# Minibinder variants against 4-carboxymuconolactone decarboxylase

The target was 4-carboxymuconolactone decarboxylase from Actinomycetes, or possibly one domain of it. Its binding site was mostly helical, with hydrophobic side chains bordered by charged and polar ones.

Target sequence: MLPGVLPDGDVDFHHGFAPELMDIGVEGVFGRLWSREGLARRDRSLLTLGMLIALGAEEELESHFRIAEQNGLTRGELAEVVYHTTGYVGFPAANSARQAATRAFAKRADEGDTAVT

Starting binder, 72 residues long: HRKLTKEELLDLADAAAFMYVFLKRNPGTPMGQKVARYFRERFGADPNMSIAETMEEMAIMRDRALDILDAQ

Folding the sequences together gives this model.
């Protein structure tokens, strides 16, 4: 049996960094994770976008750019996310993220424009 | 039938989007099956839906909530 593995195959993660990992159950997945006070929704969106850009998850990126805007990130800040990731994930992945953001915002013109939904 | 608040819509969009990503990355795992079952039960979906069908419903809920939020 591997260290830290319980008899039914579960792993005990109550030690070490992020000790609450295994306390996050199904209820926590659906809403309580995003509402936890330890990290604001906008910061969670920044983290999520970074992970999805690195994973090449183009379909999910389109929705999460919209979610990030609803969580308080500005279009300017979201552009900076794309720029920042270029050095970490490479230009092709960052450009794919840029394209996903373009599609996400196609009906939501830049702030200050007269476009309305 | 009650109109959802902006906060409730945002909670739905965040939760549905999160469950979608989680299930897409963990479809055959015990936790993935638990998340799918939770979604079906909470939202009155067919308990016999496939994982793929459950993910489609999650995406629909996410996008509906976002469409309503965008219209506000």
């Amino acid at each position: 049996m591997l260290p830290g593995v319980l008899p039914d195959g579960d792993v005990d993660f109550h030690h070490g960094f992020a000790p609450e990992l295994m306390d996050i159950g199904v209820e926590g997945v659906f809403g309580r994770l995003w509402s936890r006070e330890g990290l604001a929704r906008r910061d969670r969106s920044l983290l999520t976008l970074g992970m999805l850009i690195a994973l090449g998850a183009e379909e999910e990126l389109e929705s999460h750019f919209r979610i990030a805007e609803q969580n308080g990130l500005t279009r300017g800040e979201l552009a900076e996310v794309v720029y920042h990731t270029t050095g970490y994930v490479g230009f092709p992945a960052a450009n794919s993220a840029r394209q996903a953001a373009t599609r996400a915002f196609a009906k939501r013109a830049d702030e200050g424009d007269t476009a309305v939904t | 039938h009650r109109k959802l608040t902006k906060e409730e819509l945002l909670d739905l969009a965040d939760a549905a989007a999160f469950m979608y990503v989680f299930l897409k990355r963990n479809p055959g795992t015990p936790m993935g099956q638990k998340v799918a079952r939770y979604f079906r039960e909470r939202f009155g979906a067919d308990p016999n839906m496939s994982i793929a069908e459950t993910m489609e419903e999650m995406a629909i809920m996410r996008d509906r909530a976002l469409d309503i939020l965008d219209a506000q």

Binder helix 1 initially lay against target F30, L33 and W34 and formed salt bridges with R41, E59 and E60. Helix 2 touched target F30, while helix 3 met S63, R66, I67, Q70 and R108. All structures and binding outcomes here came from computation, not experiment. Each variant was built on the incumbent, the best design so far, and compared with it. Mutations always refer to the binder.

## D14E/F18M

D14E/F18M had much higher predicted affinity and became the incumbent. Binder E14 kept the aspartate's contacts with target W34 and R41, reached I67 and hydrogen-bonded to N71. Where F18 had touched only target L33, the flexible methionine also met V29, F30 and W34. The pose shifted as well, and neither mutation could be credited alone.

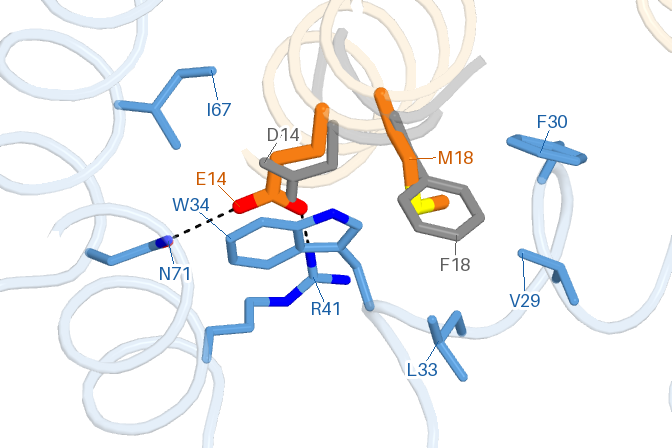
D14E/F18M near target F30, L33, W34, R41 and N71, with old side chains gray, new ones orange and target residues blue. In every panel, a dashed line is a polar contact in that particular model; the discussion ignores those that don't recur across predictions.

## A17M/V21H

A17M/V21H was predicted to diminish binding sharply. Binder M17 retained target H64 and added E60. Binder H21 hydrogen-bonded to E60 but gave up valine's contact with target L52, and binder K24 lost its salt bridge to E59. Two larger side chains may have crowded this area.

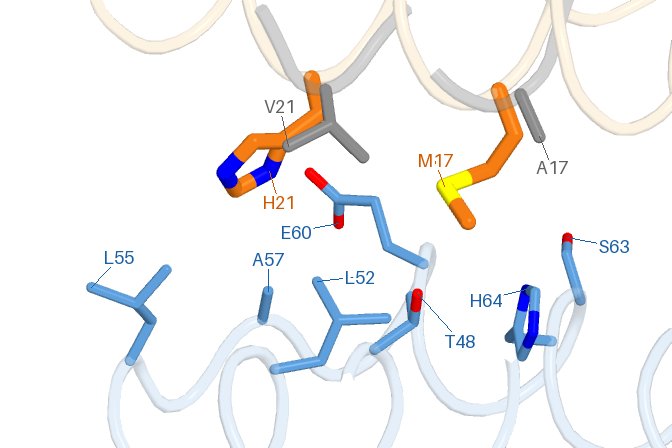
A17M/V21H beside target L52, E60 and H64.

## Y20Q/Y38F

Predicted affinity was lower with Y20Q/Y38F. Binder Y20 had rested against target E59 and E60 and hydrogen-bonded to E59, whereas glutamine only grazed E60. Binder F38 preserved the contacts with target V26, E27 and F30, making position 20 the likelier cause.

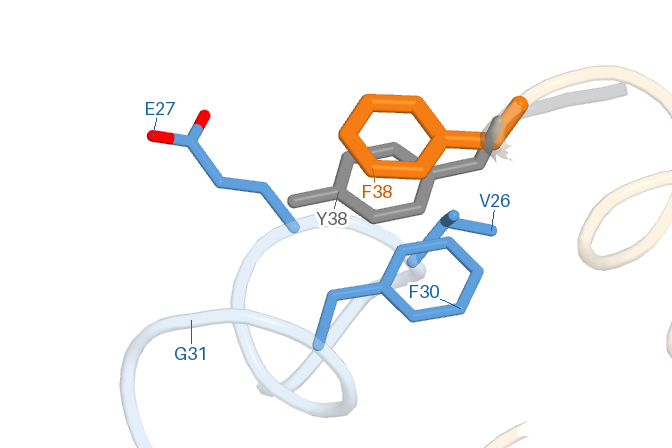
Y38F with target V26, E27 and F30.

## V21Y/K24D

V21Y/K24D lowered predicted affinity. Tyrosine touched target L52 and E60 as valine had. Binder K24, however, had formed salt bridges with target E59 and E60, and aspartate replaced these with a negative charge near E60, probably causing repulsion.

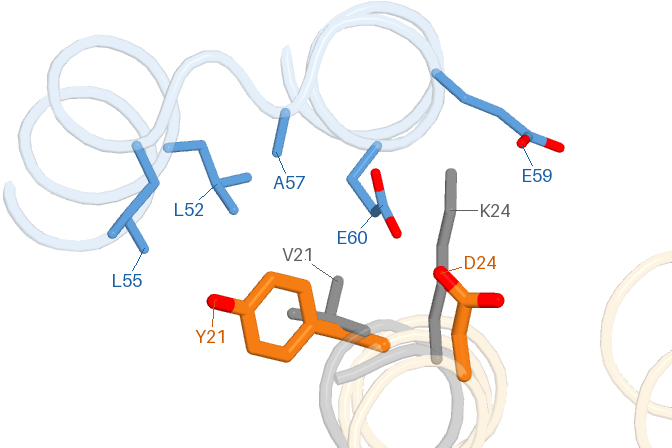
V21Y/K24D near target L52, E59 and E60.

## E14L/R25P

With E14L/R25P, predicted affinity was much lower. Leucine stayed against target W34 and I67 but lost the polar links to R41 and N71. Proline removed binder R25's contact with target L55 and, lacking a backbone amide hydrogen, may also have disturbed helix 1.

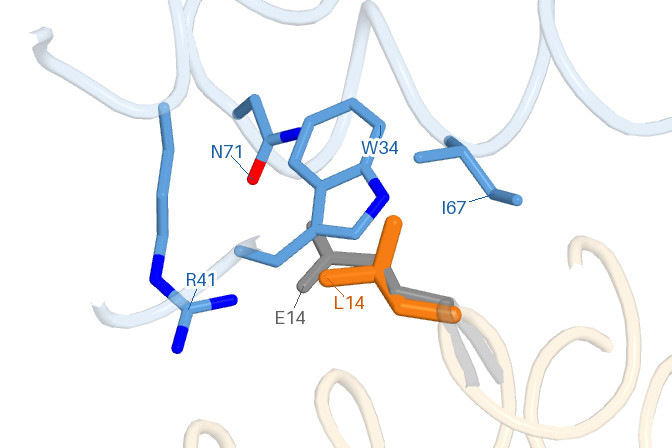
E14L among target W34, R41, I67 and N71.

## L66I/D70N

L66I/D70N was predicted to diminish binding. Isoleucine kept leucine's contacts with target R66 and I67 and added S63. Neutral asparagine retained the hydrogen bond to target Q70 but lost the salt bridges to R66 and R108, a plausible cost that was not tested separately.

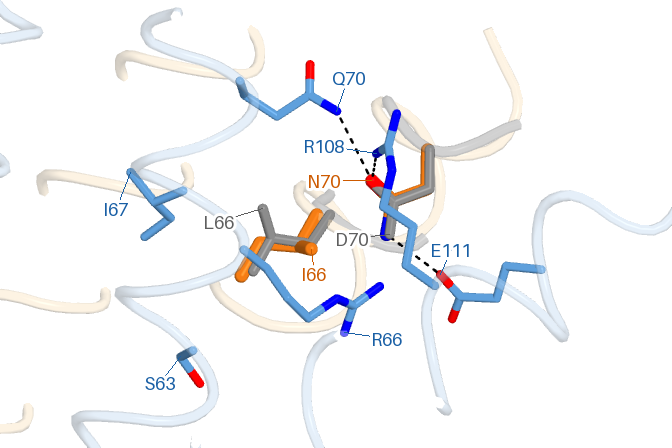
L66I/D70N with target S63, R66, I67, Q70 and R108.

## E14W

On its own, E14W gave lower predicted affinity. The indole spread across target W34, R41, R44, I67 and N71, but glutamate's salt bridge to R41 and hydrogen bond to N71 disappeared. Broader contact apparently did not make a bulky ring suitable for this partly polar patch.

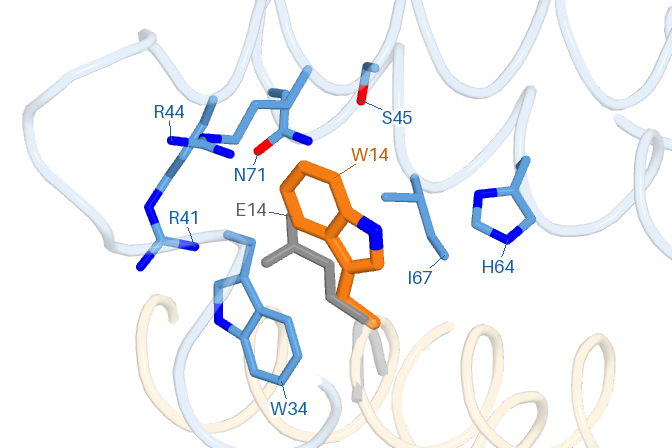
E14W beside target W34, R41, R44, I67 and N71.

## E14L/L66V

E14L/L66V left predicted affinity about the same, and the incumbent stayed. Binder L14 touched target W34 and R41 without glutamate's polar bonds, while V66 still met target R66 and I67. New contacts, including a salt bridge from binder R62 to target E59, may have compensated. Leucine's tolerance here suggested that proline had been the larger problem in E14L/R25P.

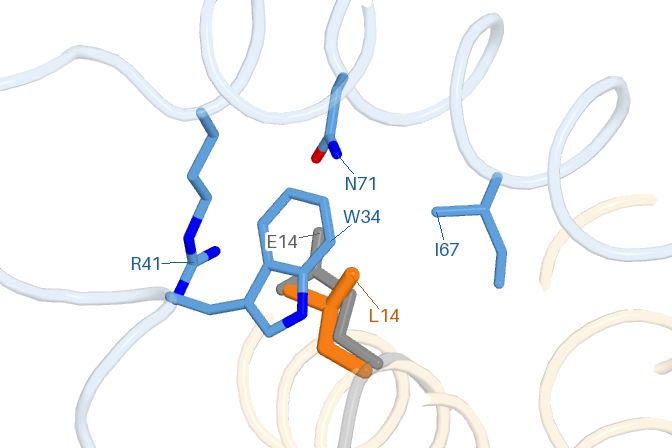
E14L near target W34, R41, I67 and N71.

## K6R/Y38I

K6R/Y38I was predicted to boost binding and was carried forward. Binder K6 had lacked a stable partner, but arginine hydrogen-bonded to both the backbone and side chain of target Q70. Isoleucine gave up tyrosine's contacts with target V26, E27 and F30 in this model. The arginine was thus the more evident explanation, although the mutations were never separated.

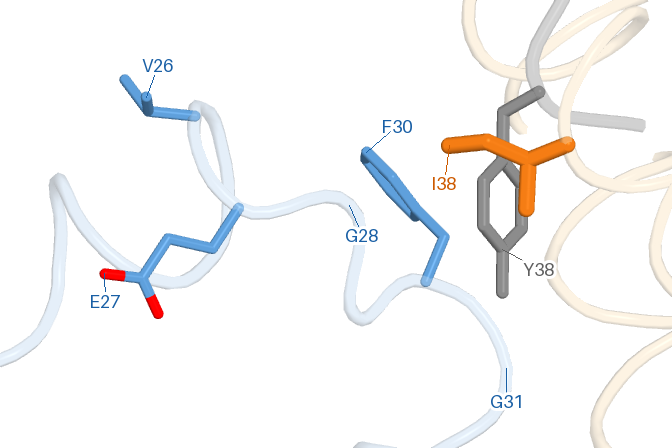
Y38I with target V26, E27 and F30.

## E14Q/A17D

For E14Q/A17D, predicted affinity was far lower. Glutamine preserved most of glutamate's contacts, with a hydrogen bond replacing the salt bridge to target R41. Aspartate added a hydrogen bond to target H64, which alanine had simply touched, while binder V21 lost target L52. Partly burying a charge at position 17 may have cost more than that bond returned.

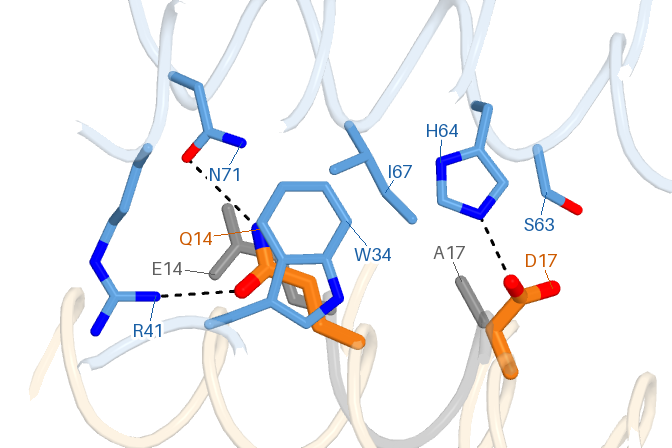
E14Q/A17D among target W34, R41, H64 and N71.

## E14M/L66D

E14M/L66D was predicted to diminish binding greatly. The binder could not be placed reliably, so contacts offered no explanation. One possibility was that aspartate suited the surface around target I67 poorly compared with leucine.

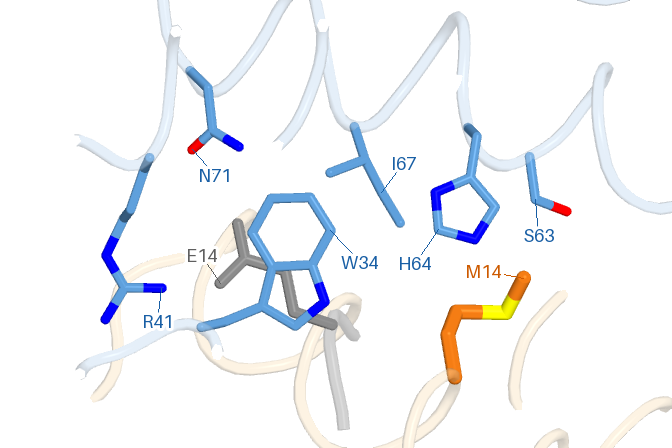
E14M overlaid on the incumbent's pose, near target W34, R41, I67 and N71.

## K34E/D70E

K34E/D70E made little difference to predicted affinity and was not kept. Binder E34 sat against target V26, which lysine had only brushed. Binder E70 maintained the salt bridge to target R66 and touched R108 but lost the hydrogen bond to Q70. Either acid seemed able to serve there.

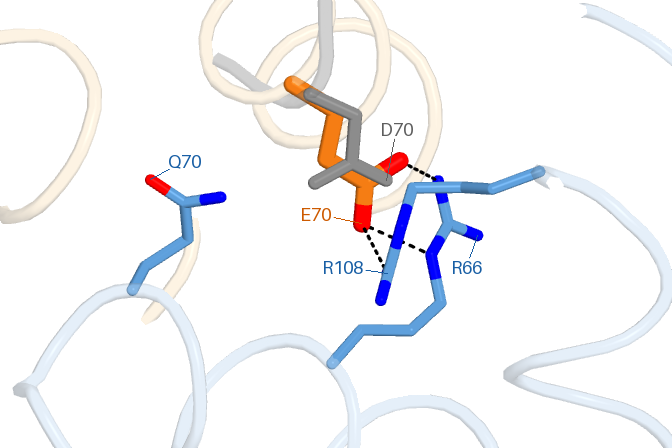
D70E beside target R66, Q70 and R108.

## E14F

The single mutation E14F gave much lower predicted affinity. Phenylalanine touched target W34, R41, I67 and N71 without glutamate's polar bonds, and the binder shifted. As with tryptophan, a rigid ring appeared to be a poor substitute for a flexible chain.

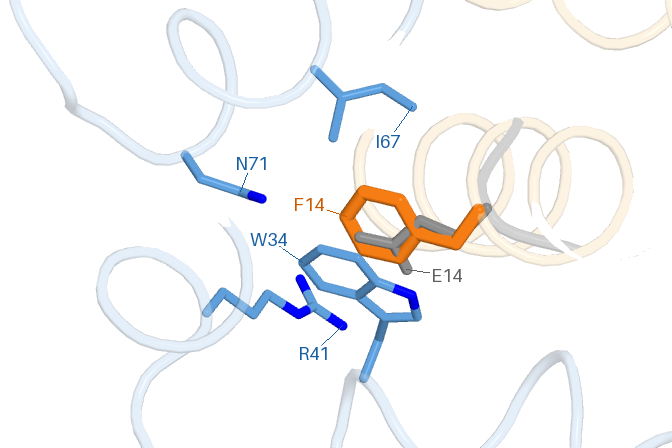
E14F near target W34, R41, I67 and N71, with the old binder overlaid on the new pose.

## R25T/I60F

Predicted affinity was lower for R25T/I60F. The short threonine lost arginine's contact with target L55, while binder position 60 had no lasting target contact before or after. The lost reach may have mattered, but an effect of phenylalanine on the binder's own fold was also possible.

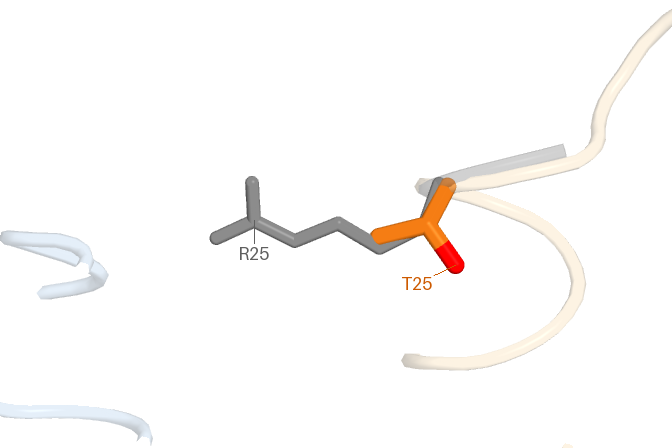
R25T with the old binder overlaid on the new pose and no target residue near enough to draw.

## V21S

V21S was predicted to boost binding and joined the incumbent. Serine exchanged valine's packing against target L52 and E60 for a hydrogen bond to E60. Elsewhere, binder E14 gained a backbone hydrogen bond with target W34 and binder L10 met Q70, although binder K24 lost its bridge to E59. Histidine had also bonded to E60 in an unfavorable pair, so small size probably mattered alongside polarity.

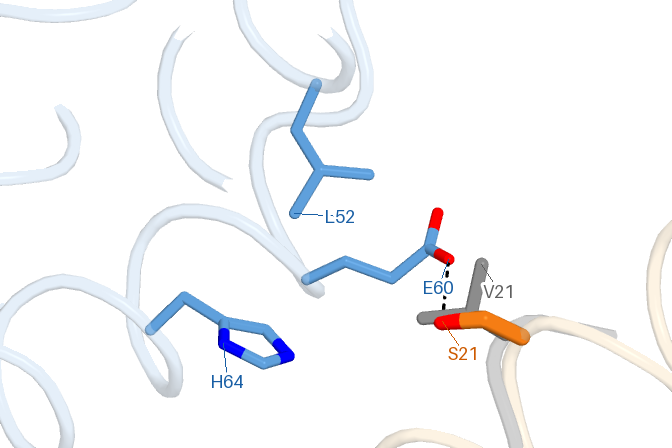
V21S with target L52, E60 and H64.

## E14Q/Q33E

With E14Q/Q33E, predicted affinity was essentially unchanged, and neither mutation was retained. Glutamine lost target R41 but held W34, I67 and N71, while binder position 33 stayed off the interface. The charge at position 14 therefore seemed dispensable here, pointing toward A17D as the main liability in E14Q/A17D.

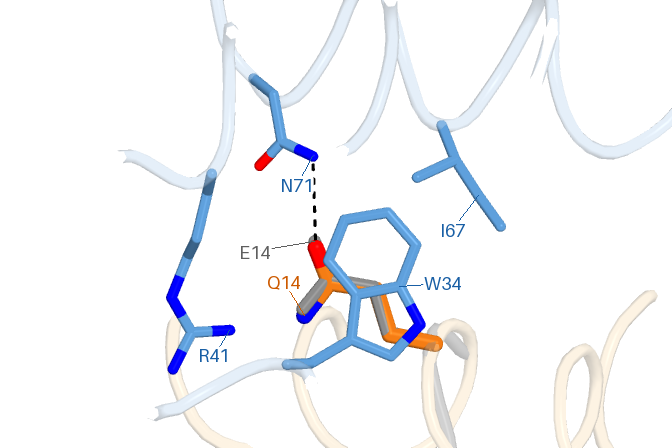
E14Q among target W34, R41, I67 and N71.

## D70E

D70E alone was predicted to bind about as well as the incumbent, which remained in place. The longer acid kept the salt bridge to target R66 but lost Q70 and R108, suggesting that those latter contacts contributed little.

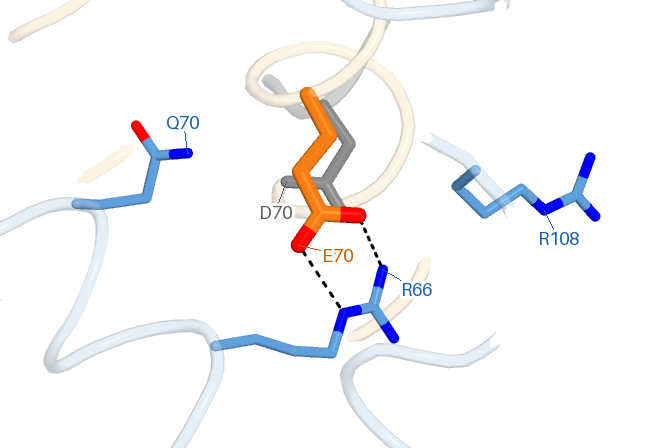
D70E near target R66, Q70 and R108.

## R25E/L66V

R25E/L66V was predicted to diminish binding severely. Binder R25 had by now formed a salt bridge with target E60, and glutamate found no partner. Valine kept target R66 and I67 but lost S63 and a backbone hydrogen bond with R66. Since L66V had been tolerated in another pair, the charge reversal was the stronger suspect.

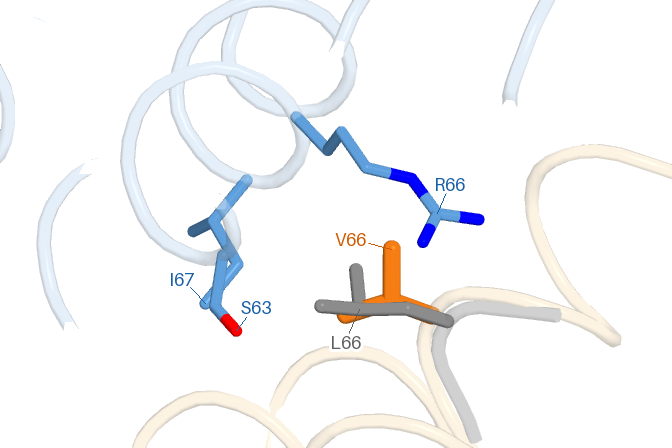
L66V beside target S63, R66 and I67.

## E14Y/D70W

E14Y/D70W had lower predicted affinity. Tyrosine still hydrogen-bonded to target N71 but lost the salt bridge to R41. Tryptophan touched only target R108, giving up aspartate's bonds to R66 and Q70. Either replacement of an acid with a ring could have been responsible.

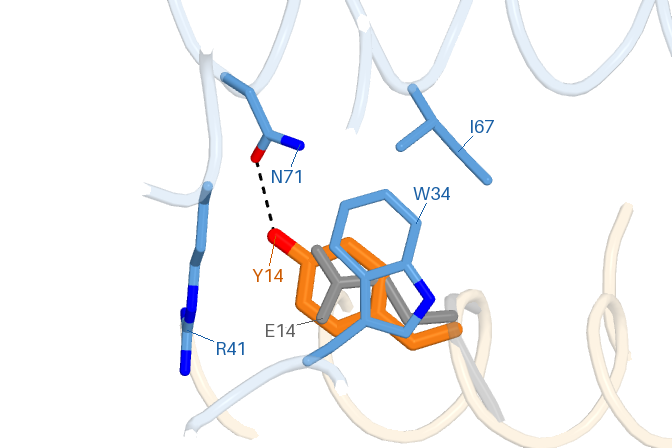
E14Y near target W34, R41, I67 and N71, with the old binder overlaid on the new pose.

## K6R/D14E/F18M/V21S/Y38I

The best design overall combined K6R/D14E/F18M/V21S/Y38I. Its interface was modelled confidently, and its predicted affinity was much higher than the starting binder's.

Final sequence: HRKLTREELLDLAEAAAMMYSFLKRNPGTPMGQKVARIFRERFGADPNMSIAETMEEMAIMRDRALDILDAQ

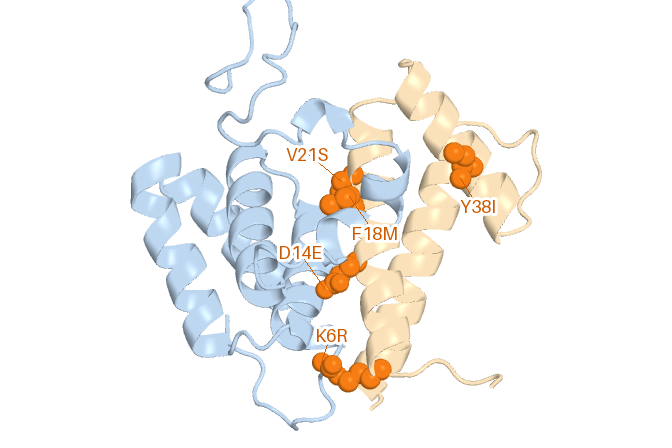
The final complex, with the target pale blue, the binder pale orange and side chains that differ from the start as orange spheres.

## What the predictions favored

At binder position 14, the predictions favored glutamate, which reached target W34, R41, I67 and N71 together. Glutamine and leucine were each tolerated in one pairing. Nearby, hydrophobic binder residues A15, M18, M19, F22, M31, V35, I38 and F39 covered the patch formed by target V26, V29, F30, L33 and W34 in the final model, although most were never varied.

Opposite target E59 and E60, the preferred binder side chains were hydrogen-bond donors and positive charges: Y20, a small S21, K24 and R25, supported by R62. On helix 3, the predictions favored an aliphatic residue at position 66 against target I67 and either acid at position 70 against target R66. Binder R6 added hydrogen bonds to target Q70.

The clearest thing to avoid was an aromatic ring at binder position 14. With less certainty, because the mutations came in pairs, the predictions also disfavored bulk at 17 and 21, acids at 17, 24, 25 and 66, proline or threonine at 25, and removal of the tyrosine at 20 or the negative charge at 70.